# Design review: a minibinder against a Micromonospora beta/gamma crystallin

## The starting design

The starting design was a 64-residue minibinder with helical segments followed by two strands, and it had no reliably predicted position on its target. That target was a beta/gamma crystallin from Micromonospora, possibly a single domain of the protein. All structures and effects on binding described here were computed, not measured.

Target sequence: MAKNVQDRRGGWRRAKIVGLLAAAATVGTLASATPAFASTGTTTVCSKGNYGSQLVFVNRGGFATFVMPPGKCTSVHFGKYRSERVDVYGYNGAKVFLGYAYINDWKRSTFNTYGSIPGSPYFKLSVS

Starting binder: QSSEAMEEVDDFIARTEAEYAGKKSAEDRAELRRILQERAAEKGFELEIFFYPDGSFAYQLMEQ

This is the structural model for those sequences.
């Protein structure tokens, strides 16, 4: 016997959700439709140093996350490629290229950035 | 702590997307946006969604 999906109609709106994806993205017009499955395909960046951190998805027209200030994280989901390049940048007065990695869009990938700018910034990638 | 909560919301989004697979109407998209944004807000996140023509979507989830 099928159960009805429970509707949630008492939601509230956040007045401040402002086009964050639209500012730097060519999202949507370049992506082929690929069904997303539960618990797949997120990419997260967390800033754990003294600087802001940003991911740039090279294969998606250069879509860039917001620069996440120290102590903050953001995650994105696109779901398409089994392998795509993500470039990592740090910001503290200057923009510093930290490096890159190839991620699988069907896995949960987390970029944690560490160290300091100026200094020795770096990142580590975890896949789970 | 916030990374665990973010993961929970990401998982909820993935499960809900699967429930809405193939639903592309304006009504379906509005309902999906409402459901997902309500859940994200309950956990202290802002959620931005961009729908593709085929009904799938990209999103960004951010700590408030």
């Amino acid at each position: 016997m099928a159960k009805n999906v429970q509707d949630r109609r008492g939601g509230w709106r956040r007045a401040k959700i402002v086009g964050l994806l639209a500012a730097a993205a060519t999202v949507g017009t370049l992506a082929s439709a690929t069904p997303a499955f539960a618990s797949t395909g997120t990419t997260t960046v967390c800033s754990k140093g003294n600087y802001g951190s940003q991911l740039v998805f090279v294969n998606r027209g250069g879509f860039a996350t917001f620069v996440m200030p120290p102590g903050k994280c953001t995650s994105v989901h696109f779901g398409k490629y089994r392998s795509e390049r993500v470039d990592v940048y740090g910001y503290n007065g200057a923009k510093v290229f930290l490096g890159y990695a190839y991620i699988n869009d069907w896995k949960r990938s987390t970029f944690n950035t560490y160290g300091s700018i100026p200094g020795s910034p770096y990142f580590k990638l975890s896949v789970s | 702590q916030s990374s665990e909560a973010m993961e929970e919301v990401d998982d909820f989004i993935a499960r809900t997307e699967a429930e809405y697979a193939g639903k592309k109407s304006a009504e379906d998209r509005a309902e999906l946006r409402r459901i997902l944004q309500e859940r994200a807000a309950e956990k202290g996140f802002e959620l931005e969604i961009f729908f593709y023509p085929d009904g799938s979507f990209a999103y960004q989830l951010m700590e408030q």

Every change was made in the binder, and each mutant was built on and compared with the incumbent, the best design up to that point.

## The strands and the first helix

Tyr52Lys replaced an aromatic residue in the first strand, where no contacts could yet be assigned. The mutant underperformed in silico. It also lacked a dependable placement, so the structures offered no explanation.

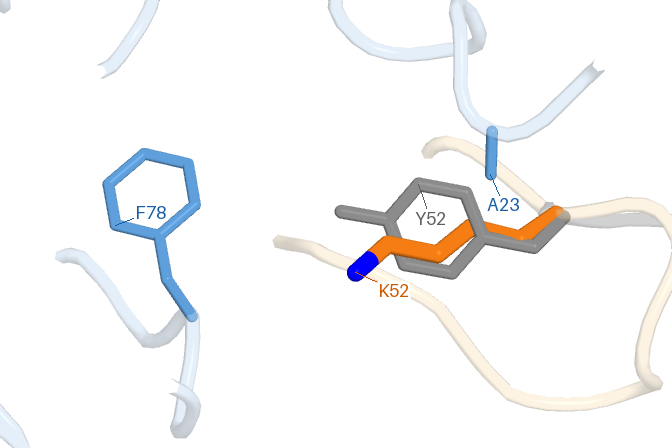
Tyr52Lys near target Ala23 and Phe78, with the old binder laid onto the new pose; in the close-ups the old side chain is gray, the new one orange and target residues blue. The close-ups each come from a single predicted structure, whose polar contacts are dashed; the text goes by what most predictions agree on, which may be fewer bonds.

Phe57Ile and Ala58Trp came together in the second strand, again at positions with no assignable contacts. Predicted affinity increased greatly, and this mutant became the incumbent. The binder now had a defined position, with Trp58 against the target's Phe63 and Phe78, and Ile57 just brushing target His77 and Phe78. A broad indole plausibly covered those aromatic rings as alanine could not, although neither change was tested alone.

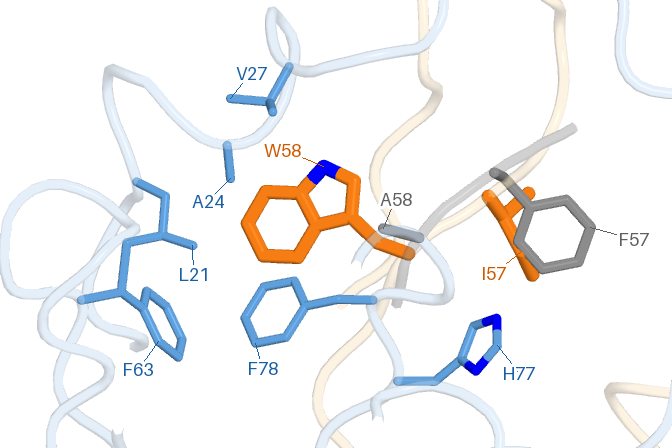
Phe57Ile and Ala58Trp, with target residues including Phe63, His77 and Phe78.

Arg15Phe altered a first-helix residue that made no consistent contact with the target. The prediction was essentially level with the incumbent, which was kept. Phe15 found no lasting partner either, but the binder shifted: Trp58 picked up target Val76, while Gln60 lost it and Tyr52 stopped packing against target Phe78. These gains and losses may have offset each other.

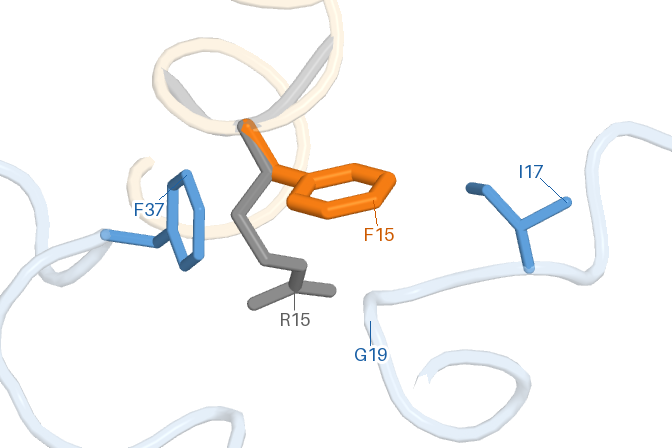
Arg15Phe near target Ile17, Gly19 and Phe37, with the old binder laid onto the new pose.

## Along the second strand

Met62Val changed a side chain that rested against the target's Phe66. The mutant came out far behind in the prediction, and its placement became uncertain. Short, branched valine probably could not reach a ring that flexible methionine lay against.

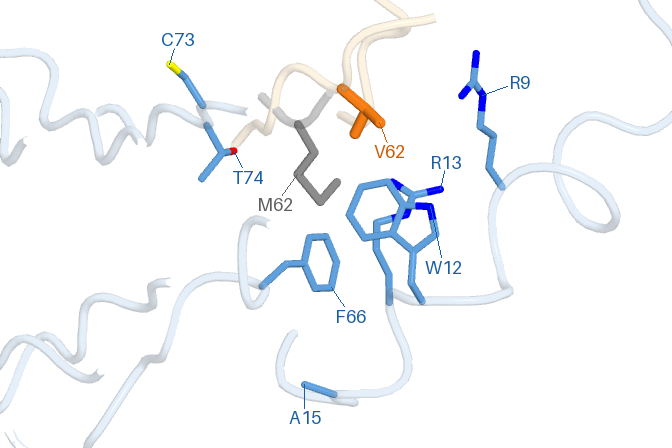
Met62Val, with target residues including Phe66, Cys73 and Thr74.

Ile57Val removed a methylene group from a residue in only glancing contact with target His77 and Phe78. Predicted affinity decreased sharply, and no reliable binding arrangement remained. Such light contacts hardly explained the drop; isoleucine may have helped to pack the binder itself.

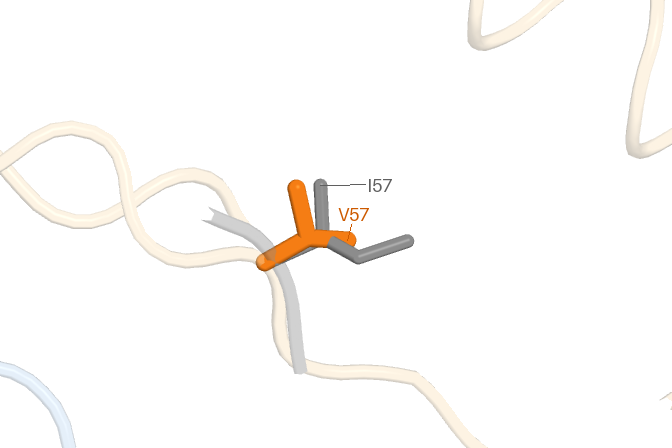
Ile57Val laid onto the earlier design's pose, with no target residue close enough to be drawn.

Pro53Arg and Ser56Ala were combined around the turn between the strands. Pro53 had no persistent target partner, and Ser56 only grazed target Lys80. The pair scored far below the incumbent and could not be placed with confidence. Losing proline might have loosened the turn, or arginine might have been unwelcome near the target's lysine, but the changes were not separated.

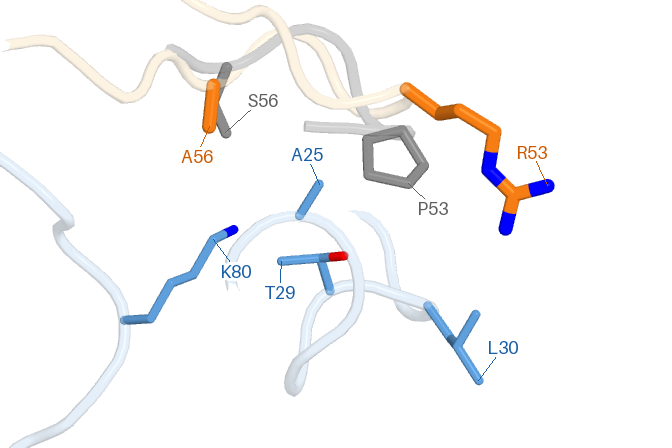
Pro53Arg and Ser56Ala laid onto the earlier design's pose, with target Ala25, Thr29, Leu30 and Lys80.

Glu46Thr and Leu61Ile changed a residue in each strand. Glu46 had no regular target contact, whereas Leu61's backbone hydrogen-bonded to target Thr74 and to the backbone of target Ser75. This mutant was predicted to bind much worse, with no settled position. Branching next to the backbone at 61 could have disturbed the local packing, though a contribution from Glu46Thr could not be excluded.

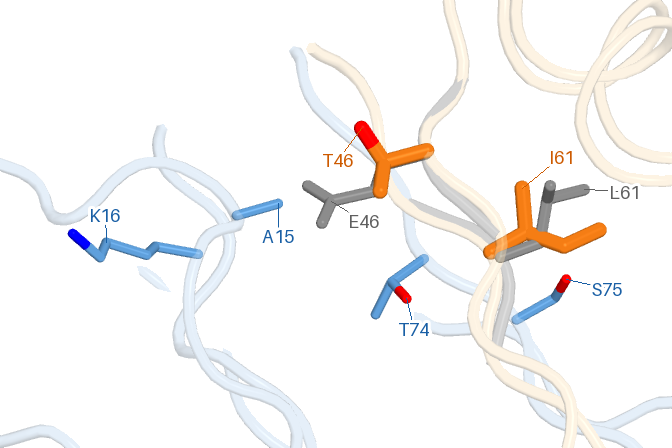
Glu46Thr and Leu61Ile laid onto the earlier design's pose, with target Ala15, Lys16, Thr74 and Ser75.

## The helix face and the strand side chains

Met6Leu changed a first-helix residue that lay across the target's Cys73, Thr74 and Ser75. The mutant came out behind in the prediction. Leu6 kept those contacts and added target Thr44, but the binder moved and Tyr52 no longer packed against target Lys80. A branched side chain may have fitted this strand surface only at a cost elsewhere.

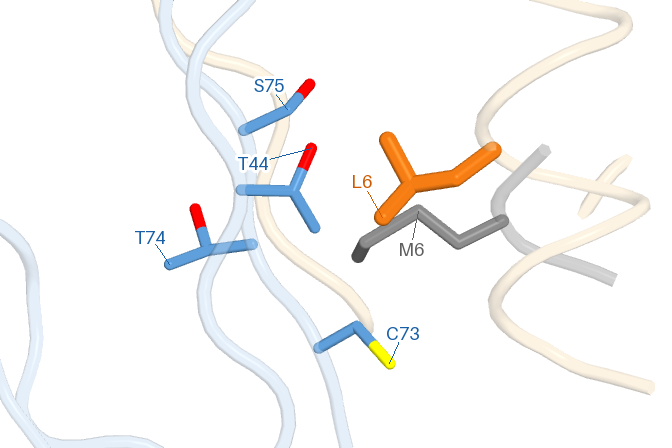
Met6Leu beside target Thr44, Cys73, Thr74 and Ser75.

Asp10Glu was paired with Arg15Phe in the same helix. Asp10 had packed against target Thr42 and hydrogen-bonded to target Ser75, while Arg15 had no stable partner. Predicted affinity decreased steeply, and the complex lost its defined arrangement. Arg15Phe alone had been neutral, so either the glutamate or the combination could have been responsible.

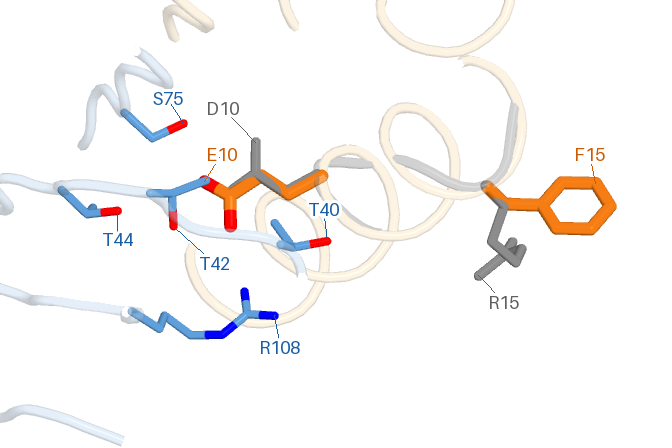
Asp10Glu and Arg15Phe laid onto the earlier design's pose, with target residues including Thr42, Ser75 and Arg108.

Phe50Lys put a charge in the first strand, at a residue with no consistent target contact. The mutant underperformed badly in silico and had no trustworthy placement. Interface contacts did not account for this; the ring may have supported the binder's own fold.

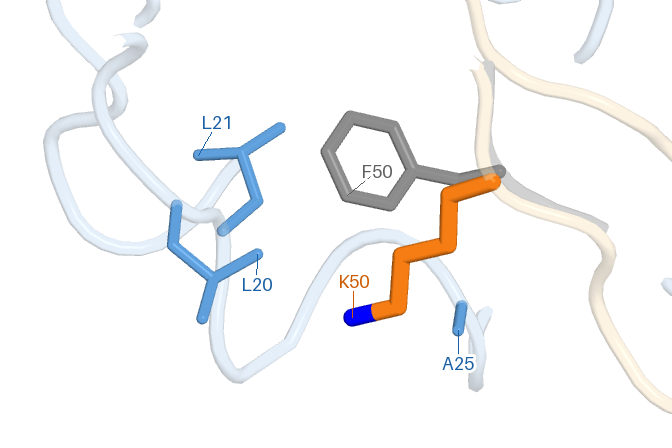
Phe50Lys laid onto the earlier design's pose, with target Leu20, Leu21 and Ala25.

Leu61Tyr enlarged the residue whose backbone bonded to target Thr74 and Ser75. It scored well below the incumbent, leaving the binder's position unresolved. Tyrosine could in principle make the same backbone bonds, which suggested that side-chain fit mattered here too.

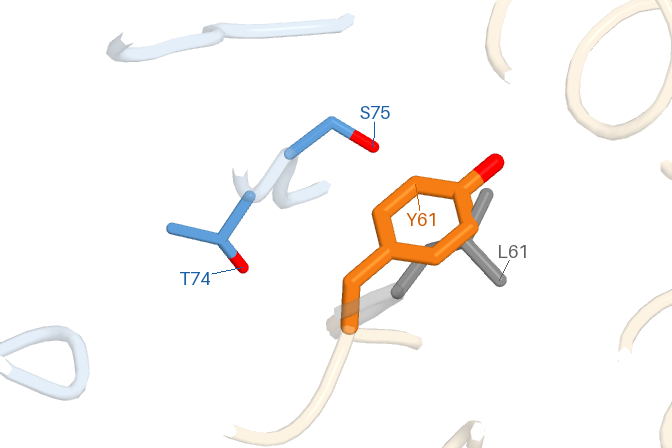
Leu61Tyr laid onto the earlier design's pose, beside target Thr74 and Ser75.

Met6Thr placed a small polar residue where methionine covered target Cys73, Thr74 and Ser75. The mutant was predicted to bind far worse, and no clear binding mode emerged. Together with the milder loss for leucine, this suggested a preference for a long, unbranched, nonpolar side chain.

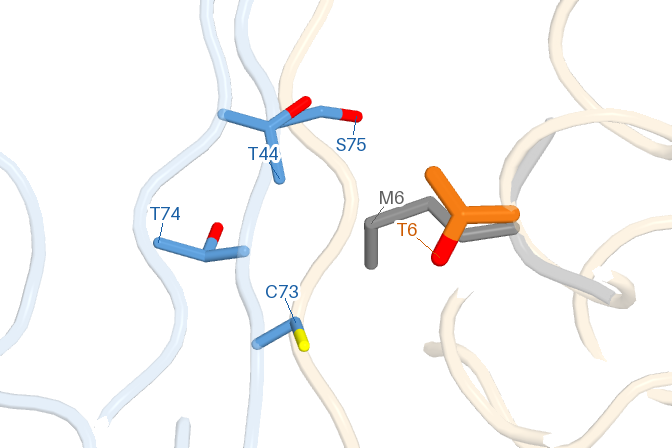
Met6Thr laid onto the earlier design's pose, with target Thr44, Cys73, Thr74 and Ser75.

Tyr52Ile removed a residue that, in the incumbent, hydrogen-bonded to the backbone of target Phe78 and packed against target Phe78 and Lys80. Predicted affinity decreased greatly, and the placement became unreliable. Isoleucine had neither the ring nor the hydroxyl likely needed for these contacts. Lysine, tried in the starting design, had also lacked both.

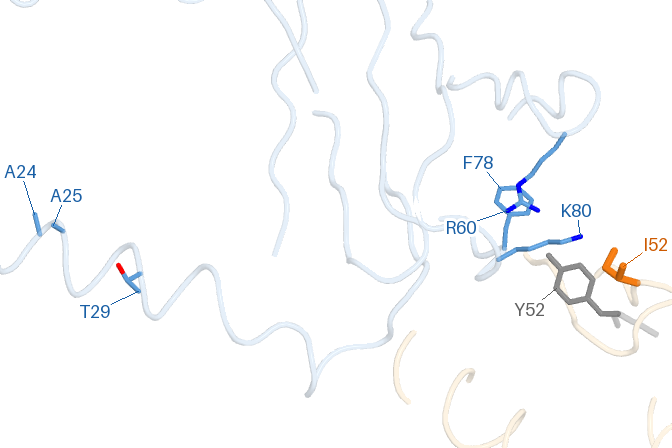
Tyr52Ile, with target residues including Phe78 and Lys80.

## Helix position 10 and the second strand

Asp10Glu, this time alone, lengthened the acidic side chain that met target Thr42 and Ser75. The mutant outperformed the incumbent by a wide margin in silico and replaced it. Glu10 kept both contacts and added a salt bridge to target Arg108, while a shift of the binder took Met6 off target Ser75. The extra methylene probably brought the carboxylate within reach of the arginine. The earlier loss with Arg15Phe therefore seemed to belong to the combination, for reasons the contacts did not reveal.

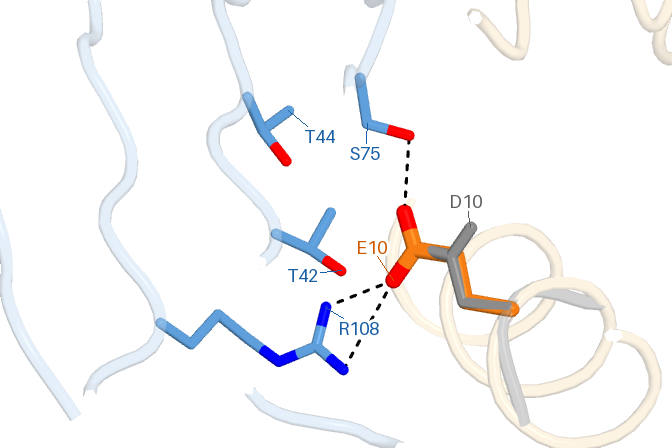
Asp10Glu with target Thr42, Thr44, Ser75 and Arg108, the old binder laid onto the new pose.

Leu61Gln introduced an amide where the binder's backbone bonded to target Thr74 and Ser75. The mutant finished far behind the new incumbent in the prediction, without a well-defined position. Leucine's nonpolar bulk may have been needed to hold this stretch of strand in place.

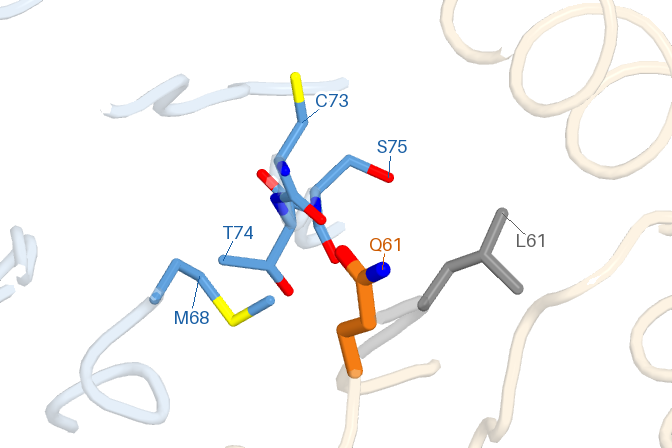
Leu61Gln laid onto the earlier design's pose, with target Met68, Cys73, Thr74 and Ser75.

Leu61Asp put a short, charged side chain at the same point of contact with target Thr74 and Ser75. It was predicted to bind much worse and likewise could not be placed reliably. Aromatic, polar and charged replacements had all lost, as had isoleucine in a double mutant, suggesting that both leucine's shape and its hydrophobicity mattered.

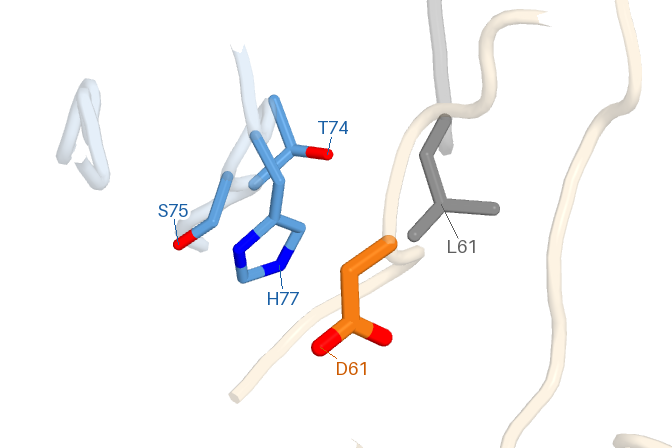
Leu61Asp beside target Thr74, Ser75 and His77.

Trp58His reduced the ring system that lay against target Phe63 and Phe78. The mutant scored far below the incumbent. His58 still touched target Phe78 but lost Phe63, and the binder shifted so that Gln60 met target Phe66. The smaller, more polar ring apparently could not span both phenylalanines, supporting a role for tryptophan in the earlier gain.

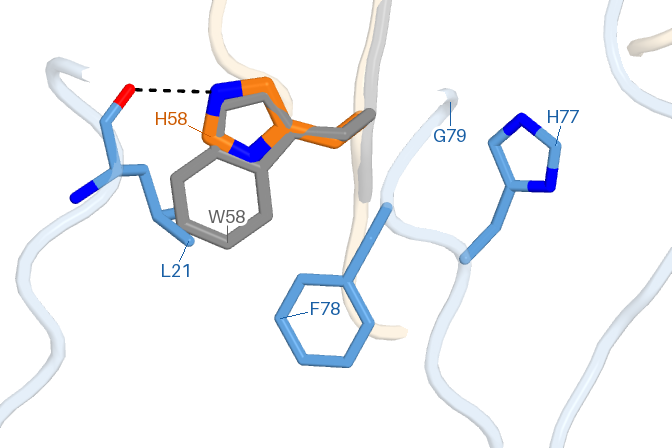
Trp58His with target Leu21, His77, Phe78 and Gly79, the old binder laid onto the new pose.

## The whole interface

The best design carried Asp10Glu, Phe57Ile and Ala58Trp. It was predicted to bind far better than the start, with a confidently modelled interface.

Final binder: QSSEAMEEVEDFIARTEAEYAGKKSAEDRAELRRILQERAAEKGFELEIFFYPDGSIWYQLMEQ

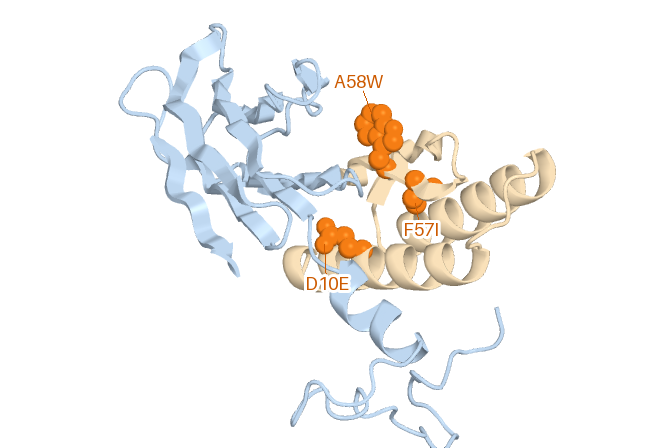
The final complex, with the target pale blue, the binder pale orange and the side chains that differ from the start as orange spheres.

The predictions favored a binder strand paired with the target strand running from Lys72 to His77. Binder Tyr59, Leu61 and Glu63 made backbone hydrogen bonds with target His77, Ser75 and Cys73, respectively. Binder Gln60 packed against target Thr65 and Val76 and hydrogen-bonded to Thr74, while the backbone of binder Gln64 bonded to target Lys72.

Around that pairing, the predictions favored a large aromatic at binder position 58 to span target Phe63 and Phe78, methionine at 62 for target Phe66, and tyrosine at 52 for target Phe78 and Lys80. On the helix, they preferred methionine at 6 over target Cys73 and Thr74, and glutamate at 10, long enough to reach target Arg108. Binder Glu7 also packed against that arginine, and binder Asp54 formed a salt bridge with target Lys80, though neither was varied.

The predictions argued against smaller or branched replacements at binder positions 6, 52, 58 and 62, and against combining Glu10 with Phe15. They also favored keeping Phe50, Ile57, Leu61 and the native turn between the strands, even though those side chains made little direct contact with the target.